# Mutating a nanobody against an AlpA family regulator

The target is an AlpA family transcriptional regulator from Comamonas.

Target sequence: MTKPTNAENRIEPLVYTKAQLPAVVGLSKATIDNMRKDKKFPAPVVLGGRKVGWPVNVIKEWLASRPVATGIY

Starting nanobody, numbered sequentially along the chain: QVQLVESGGGLVQAGGSLRLSCAASGSTISNYIVGWYRQAPGKQRDFLAVITDRGSTNYADSVKGRFTISRDNAKNTAYLQMNSLKVEDTAVYYCAASSVRDPGRLYWGQGTQVTVSS

A model of the two together, with the target as the first chain:
């Protein structure tokens, strides 16, 4: 049985990969890459095997810190 | 493929402490990211804490300062030390792990009940 992904059973991973970030934060890969270059996106933690990942709470806290939209969007 | 079994749950008074254990088999956890979630009746399963294979830890705000995740790779076990427990901490607690090679795929334990009484 694969892990369900529907809204009733949203289960966050322990760590997000770079490939998962666009779906989670609602931004394109290119936008995320630019934000990382500009130091406007959280830094990942190092994993074994020369990999990086973002702990789920780091992404949640970053999303919660985003400015509330005002005006026309 | 790793299998996980939680233990250490039970009934505890508010203000008390419990230590949960997550014993792994089928694979060594040395290459795994391990974490804890909990689920109260009628609610979604919530993230609590994660420890990476390199030992980095992160916690949900609701448990920072009260809960500590740790691992003992020699015993193939991870732990959640829970201090200053509140009635709101009452839930089924689940251990989860994912391989660093495929961090999007979680393996789950069966859960252990923690009940905090006032």
């Amino acid at each position: 049985m694969t892990k369900p992904t529907n809204a009733e059973n949203r289960i966050e991973p322990l760590v997000y990969t770079k490939a998962q970030l666009p779906a989670v934060v609602g931004l394109s890969k290119a936008t995320i890459d630019n934000m990382r270059k500009d130091k406007k996106f959280p830094a990942p933690v190092v994993l074994g095997g020369r990999k990086v990942g973002w702990p789920v709470n780091v992404i949640k806290e970053w999303l919660a810190s985003r400015p509330v939209a005002t005006g026309i969007y | 493929q790793v299998q996980l079994v939680e233990s250490g749950g039970g009934l505890v008074q508010a203000g008390g402490s419990l230590r949960l254990s997550c014993a792994a088999s089928g694979s060594t956890i040395s290459n795994y990211i391990v974490g804890w979630y909990r689920q109260a009746p009628g609610k979604q399963r919530d993230f609590l804490a994660v420890i990476t294979d390199r030992g980095s830890t992160n916690y949900a705000d609701s448990v920072k300062g009260r809960f500590t995740i740790s691992r003992d790779n020699a015993k193939n076990t991870a732990y959640l030390q829970m201090n200053s427990l509140k009635v709101e901490d009452t839930a089924v607690y689940y251990c989860a792990a994912s391989s660093v090679r495929d961090p999007g795929r979680l393996y789950w334990g069966q859960g252990t009940q923690v009940t905090v009484s006032s």

Nothing here is measured in a lab: structures are predicted, and each outcome is a computed judgment of the interface.

## 1. What does p.Val100Glu do in CDR3?

The binder's Val100 only grazes the target's Gly48 and Lys51. With glutamate in its place, predicted binding is greatly reduced, and the variant cannot be placed reliably on the target. The nearby lysine looks like a partner, but stripping water from a carboxylate here may cost more than any pairing returns.

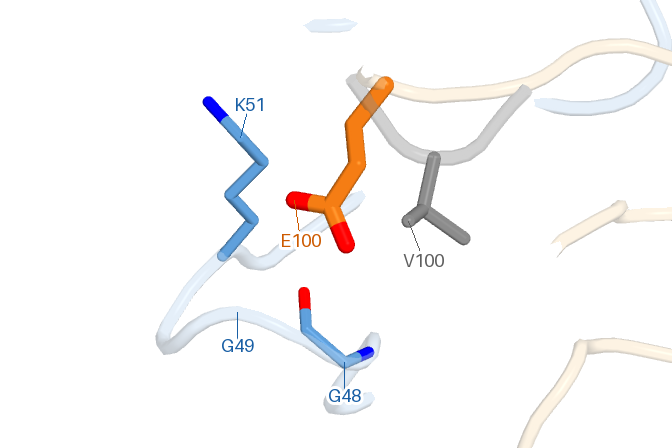
The p.Val100Glu variant overlaid on the earlier pose, with the old side chain gray, the new one orange, and target Gly48, Gly49 and Lys51 blue. Dashes in these pictures mark polar contacts in a single prediction; a bond that most other predictions lack is treated as absent in the text.

## 2. How does p.Ile33Tyr fare in CDR1?

Ile33 of the binder rests against the target's Leu14, Val15 and Leu47. The mutation is computed to be highly unfavorable. No dependable binding mode emerges, possibly because a long, rigid ring with a polar tip fits this aliphatic patch poorly.

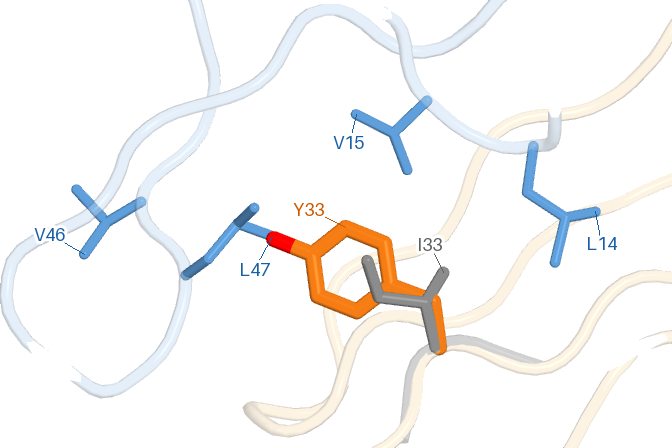
The p.Ile33Tyr variant on the earlier pose, beside target Leu14, Val15, Val46 and Leu47.

## 3. What comes of combining p.Val50Thr, p.Asp53Gly and p.Ser98Thr?

In the binder's CDR2, Val50 contacts target Leu14 and Asp53 hydrogen bonds to the backbone of target Gly48. Ser98, in CDR3, brushes the same leucine. The modelled interface deteriorates sharply, leaving the pose uncertain. Added polarity beside the leucine or loss of the hydrogen bond could be responsible, but the effects cannot be separated.

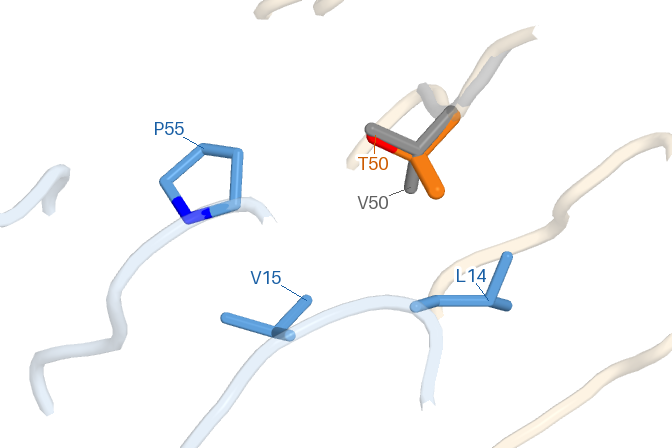
The p.Val50Thr mutation on the earlier pose, with target Leu14, Val15 and Pro55.

## 4. How does an aromatic ring, p.Asn58Tyr, affect CDR2?

The binder's Asn58 lies against target Pro55. The tyrosine variant is expected to be a weaker binder, and its contacts are unresolved. Aromatic rings often stack well on proline, but this spot may lack the room.

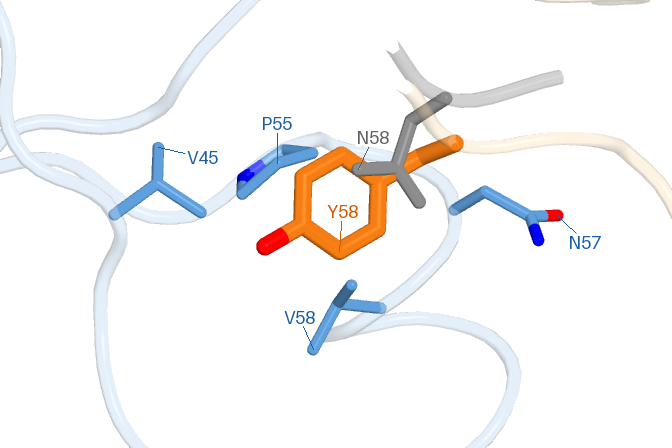
The p.Asn58Tyr mutation near target Val45, Pro55, Asn57 and Val58.

## 5. What happens with p.Ala96Leu at the base of CDR3?

The binder's Ala96 makes only marginal contact with target Leu14. Predicted binding drops steeply with leucine, and no trustworthy pose remains. A light contact need not mean an empty cavity, and the extra carbons may crowd either the target or the nanobody itself.

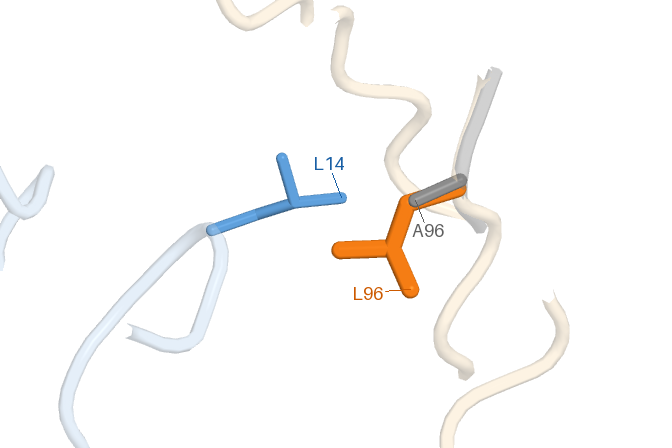
The p.Ala96Leu variant on the earlier pose, next to target Leu14.

## 6. How do p.Gly35Ser, p.Asp53Glu and p.Leu106Tyr act together?

Target Leu14 is touched lightly by Gly35 in CDR1 and more fully by Leu106 in CDR3, while the binder's Asp53 bonds to the backbone of target Gly48. The trio is computed to be very unfavorable, with no clear placement. All three residues grow, so crowding is plausible, though none can be singled out.

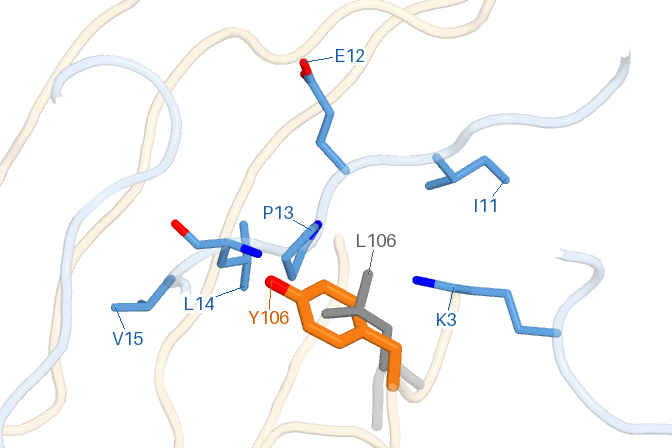
The p.Leu106Tyr mutation on the earlier pose, with target residues including Ile11, Pro13 and Leu14.

## 7. Where do p.Val50Pro, p.Ala97Met and p.Val100Tyr lead?

The binder's Val50 sits against target Leu14. In CDR3, Ala97 skims that leucine, and Val100 skims target Gly48 and Lys51. Predicted binding is reduced, and the new contacts are too uncertain to read. Proline may disturb the binder's backbone, or the two larger side chains may not fit.

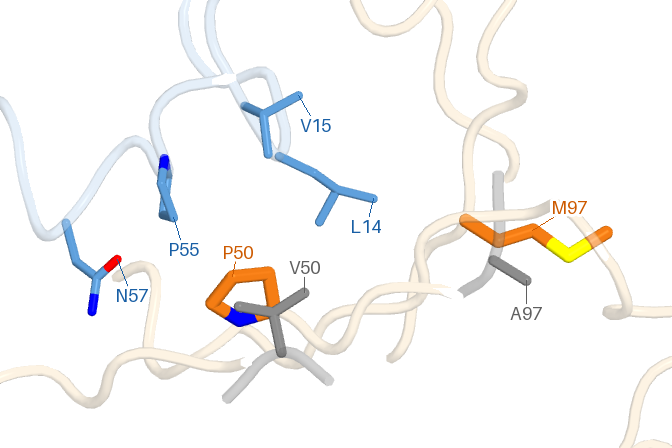
The p.Val50Pro and p.Ala97Met mutations with target Leu14, Val15, Pro55 and Asn57.

## 8. What do the charges of p.Ala97Asp, p.Ser98Arg and p.Val100Glu do?

All three CDR3 residues start with faint contacts: Ala97 and Ser98 with target Leu14, and Val100 with target Gly48 and Lys51. The modelled interface deteriorates and has no settled geometry. Charge near the hydrophobic leucine may be costly. The loss is smaller than with p.Val100Glu alone, which the contacts do not explain.

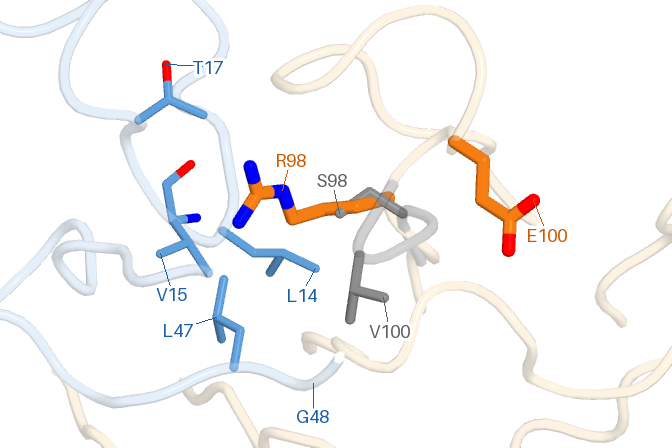
The p.Ser98Arg and p.Val100Glu mutations on the earlier pose, with target Leu14, Val15, Thr17, Leu47 and Gly48.

## 9. How does p.Leu106Trp change the picture?

Leu106 in CDR3 meets target Leu14, one leucine against another. A far weaker binder is expected with tryptophan, and its orientation is uncertain. Since tryptophan is also hydrophobic, size or shape is the likelier problem, consistent with the tyrosine included in trial 6.

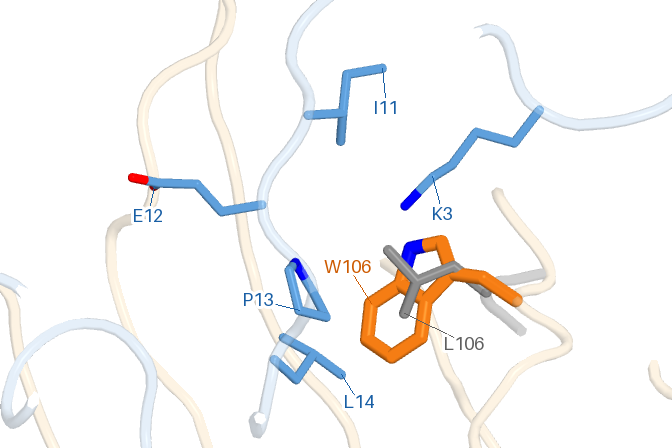
The p.Leu106Trp variant on the earlier pose, with target Lys3, Ile11, Glu12, Pro13 and Leu14.

## 10. What follows from removing a charge with p.Arg101Asn?

Arg101 in CDR3 just reaches target Lys51, another positive residue. Predicted binding is essentially unchanged, so the starting design remains the running best. The asparagine does hydrogen bond to the lysine, but that bond may merely replace ones both groups would make with water.

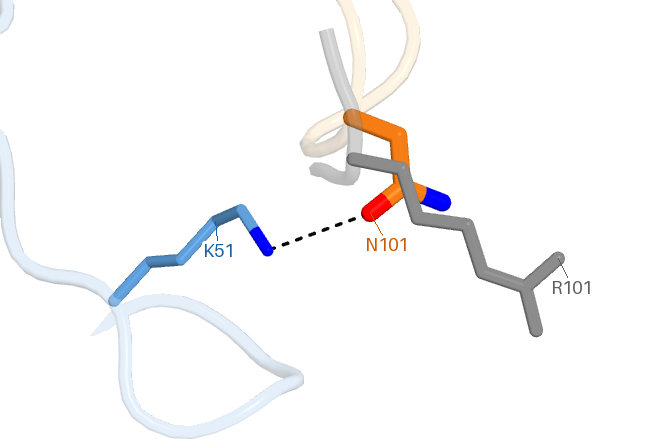
The p.Arg101Asn mutation beside target Lys51.

## 11. What is the effect of trimming with p.Ile33Val, p.Arg54Ser and p.Asn58Ser?

The binder's Ile33 contacts target Leu14, Val15 and Leu47. In CDR2, Arg54 leans on target Leu47, and Asn58 on target Pro55. The set is computed to be unfavorable, and gives no reliable pose. Shorter side chains may cover less of the hydrophobic surface, though each mutation's share is unknown.

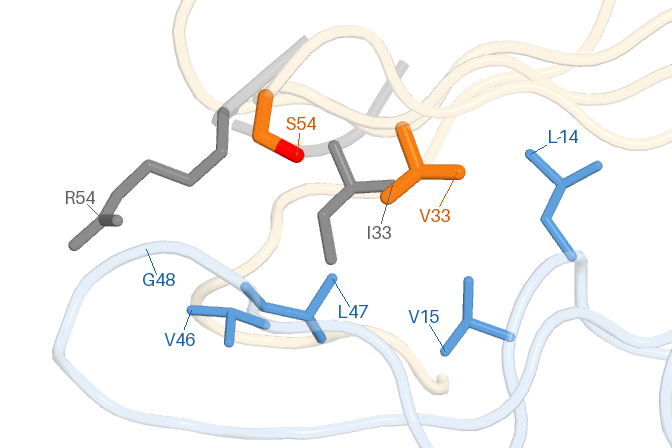
The p.Ile33Val and p.Arg54Ser mutations with target Leu14, Val15, Val46, Leu47 and Gly48.

## 12. What does p.Arg54Leu do on its own?

The binder's Arg54 sets a long, charged side chain against target Leu47. Predicted binding improves with leucine, and this variant becomes the running best. Leu54 keeps that contact and extends it to target Val46 and Gly48. A compact nonpolar side chain probably suits this hydrophobic strand better.

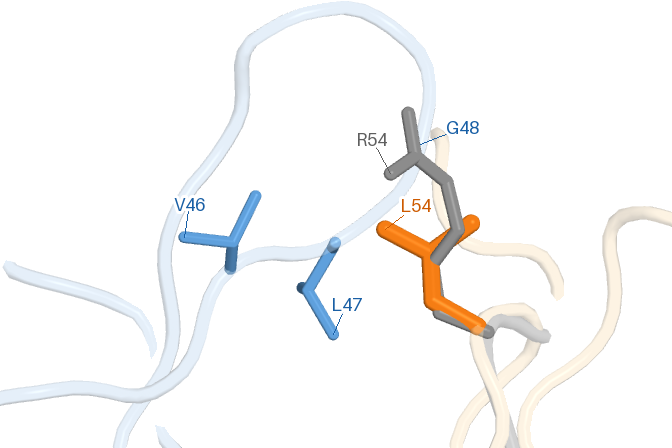
The p.Arg54Leu mutation with target Val46, Leu47 and Gly48.

## 13. How does adding a side chain with p.Gly104His play out?

Gly104 in CDR3 sits at the fringe of target Pro13 and Gln20. The modelled interface is about as good as the running best's, and the mutation is not kept. Histidine lies against target Gln20 and hydrogen bonds to it, while binder Asn58 gains contact with target Asn57. Losing glycine's backbone freedom may offset these additions.

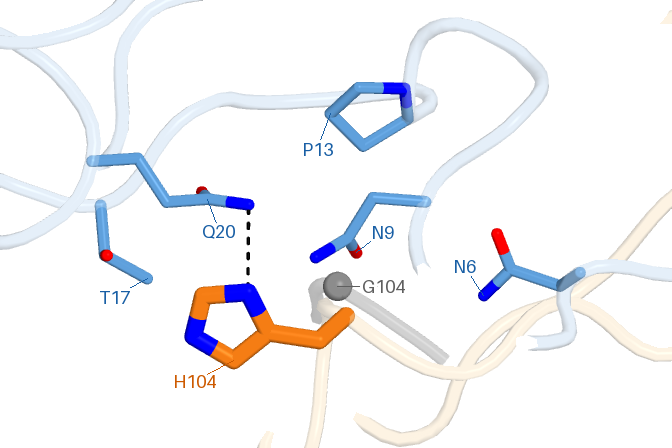
The p.Gly104His mutation with target Asn6, Asn9, Pro13, Thr17 and Gln20.

## 14. What happens when p.Asp53Leu puts another leucine in CDR2?

The binder's Asp53 hydrogen bonds to the backbone of target Gly48. Replacing it reduces predicted binding and leaves the pose in doubt. A leucine side chain cannot form that bond, which may be why the chemistry favored at binder position 54 does not transfer next door.

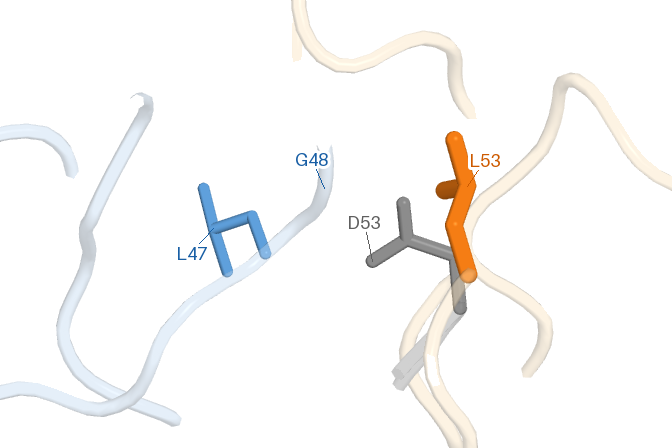
The p.Asp53Leu mutation beside target Leu47 and Gly48.

## 15. How does p.Leu54Met compare?

Leu54 of the running best spans target Val46, Leu47 and Gly48. Predicted binding holds roughly level with methionine, so leucine stays. Met54 retains the contacts with target Leu47 and Gly48 but not Val46, suggesting that nonpolar character matters more here than exact shape.

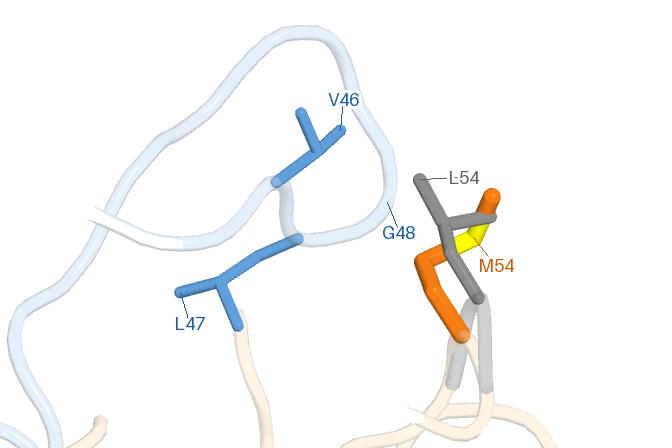
The p.Leu54Met mutation with target Val46, Leu47 and Gly48.

## 16. What does an acid, p.Val50Glu, bring to CDR2?

The binder's Val50 presses against target Leu14. Glutamate is computed to be strongly unfavorable, and no credible pose is found. Burying a charge against leucine is the likely cost, in keeping with the losses when threonine or proline replaces this valine alongside other mutations.

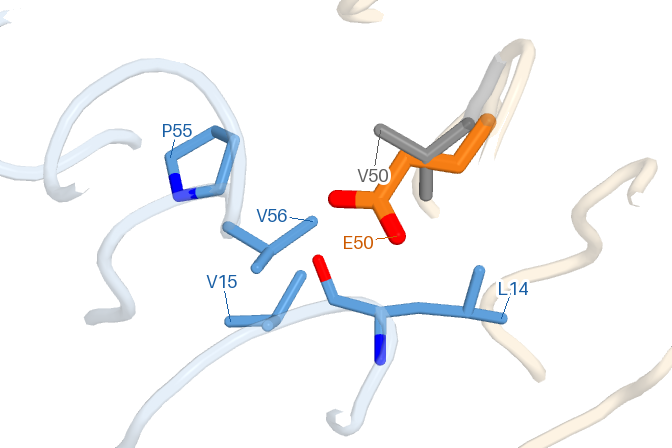
The p.Val50Glu variant on the earlier pose, with target Leu14, Val15, Pro55 and Val56.

## 17. How does a branched side chain, p.Asn58Val, fare?

Asn58 of the binder still rests on target Pro55. The valine variant is expected to bind more weakly than the running best, and its placement is unclear. Together with the tyrosine in trial 4, this suggests that a ring or a branch close to the backbone is awkward here.

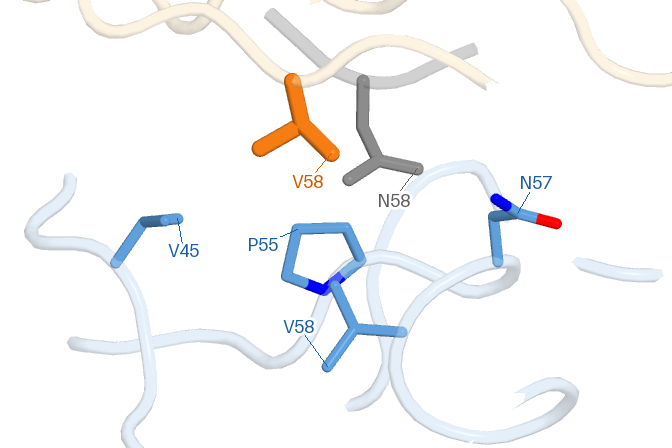
The p.Asn58Val mutation near target Val45, Pro55, Asn57 and Val58.

## 18. What results from p.Val34Met, p.Asn58Gly and p.Arg101Asp?

Val34 in CDR1 grazes target Leu14, binder Asn58 contacts target Pro55, and binder Arg101 brushes target Lys51. The modelled interface improves greatly, and all three mutations join p.Arg54Leu in the running best.

Asp101 now forms a salt bridge with target Lys51, while Met34 still only grazes the leucine. Gly58 lightly touches target Asn57, which loses its hydrogen bond to the backbone of binder Tyr59. Turning like charges into an opposite pair is an appealing explanation, and glycine may relieve crowding, but no variant isolates any of the three.

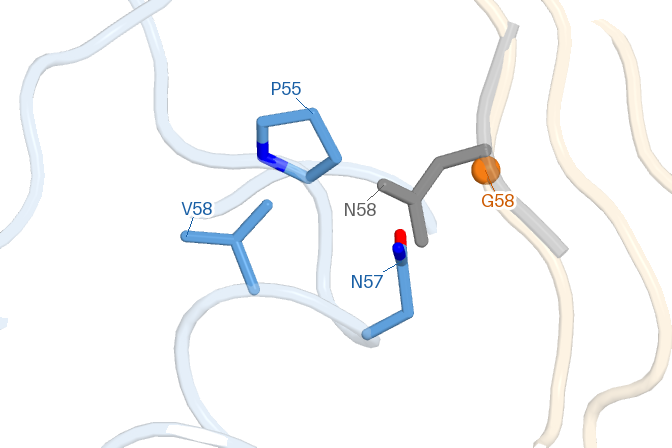
The p.Asn58Gly mutation with target Pro55, Asn57 and Val58.

## 19. What do the methyl groups of p.Gly35Ala, p.Ser56Thr and p.Gly104Ala change?

The binder's Gly35 and Gly104 make glancing contact with target Leu14 and Gln20 respectively, and Ser56 in CDR2 lies against target Val45. Predicted binding falls far below that of the running best, with no well-defined pose. Binder position 104 tolerates histidine, so crowding at 35 or 56 seems the likelier cause, though neither is tested alone.

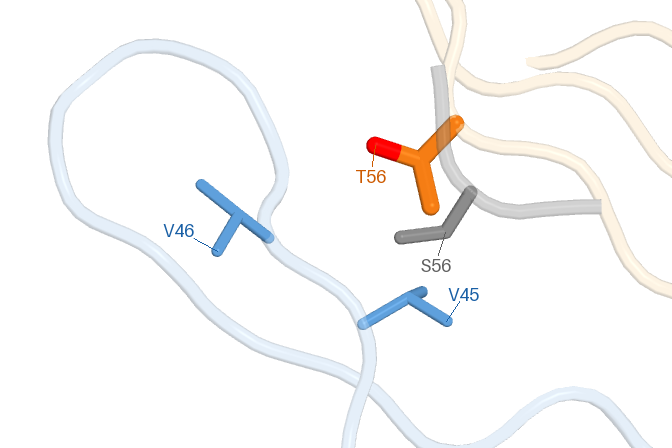
The p.Ser56Thr mutation beside target Val45 and Val46.

## What this target wants from a binder

The best design overall carries p.Val34Met, p.Arg54Leu, p.Asn58Gly and p.Arg101Asp. It is expected to be a much stronger binder than the start, although its interface is predicted with only moderate confidence.

Final sequence: QVQLVESGGGLVQAGGSLRLSCAASGSTISNYIMGWYRQAPGKQRDFLAVITDLGSTGYADSVKGRFTISRDNAKNTAYLQMNSLKVEDTAVYYCAASSVDDPGRLYWGQGTQVTVSS

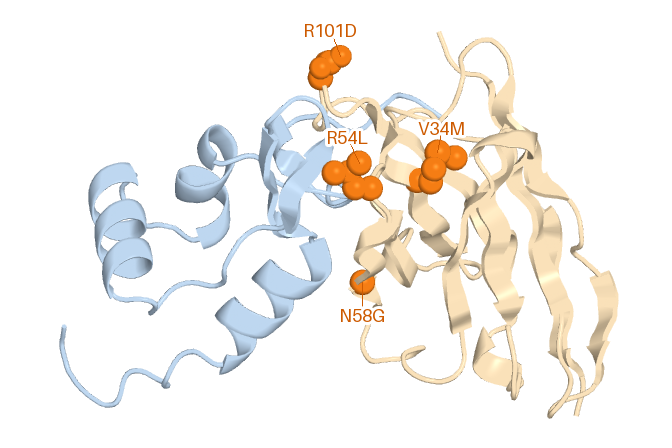
The whole final complex, with the target pale blue, the binder pale orange and the side chains that differ from the start as orange spheres.

The predictions favor a close hydrophobic fit around target Leu14, supplied by the binder's Ile33, Val50 and Leu106 and its framework residues Tyr37 and Phe47. The framework, never varied here, also covers target Ile11 with Tyr37, Arg45 and Trp108.

Along the target strand from Val45 to Gly48, the favored binder has leucine or methionine at 54, an aspartate at 53 to hydrogen bond with the target backbone, and the small Thr52 and Ser56 alongside. Aspartate at binder position 101, facing target Lys51, is favored as part of a set with Gly58 and Met34.

The predictions argue against large aromatics at binder positions 33 and 106, extra bulk at 96, glutamate at 50 or 100, and tyrosine or valine at 58. New hydrogen bonds from 101 or 104 bring no clear computed gain by themselves. Overall, they favor preserving the snug fit around target Leu14 and matching hydrophobicity and charge at its edges.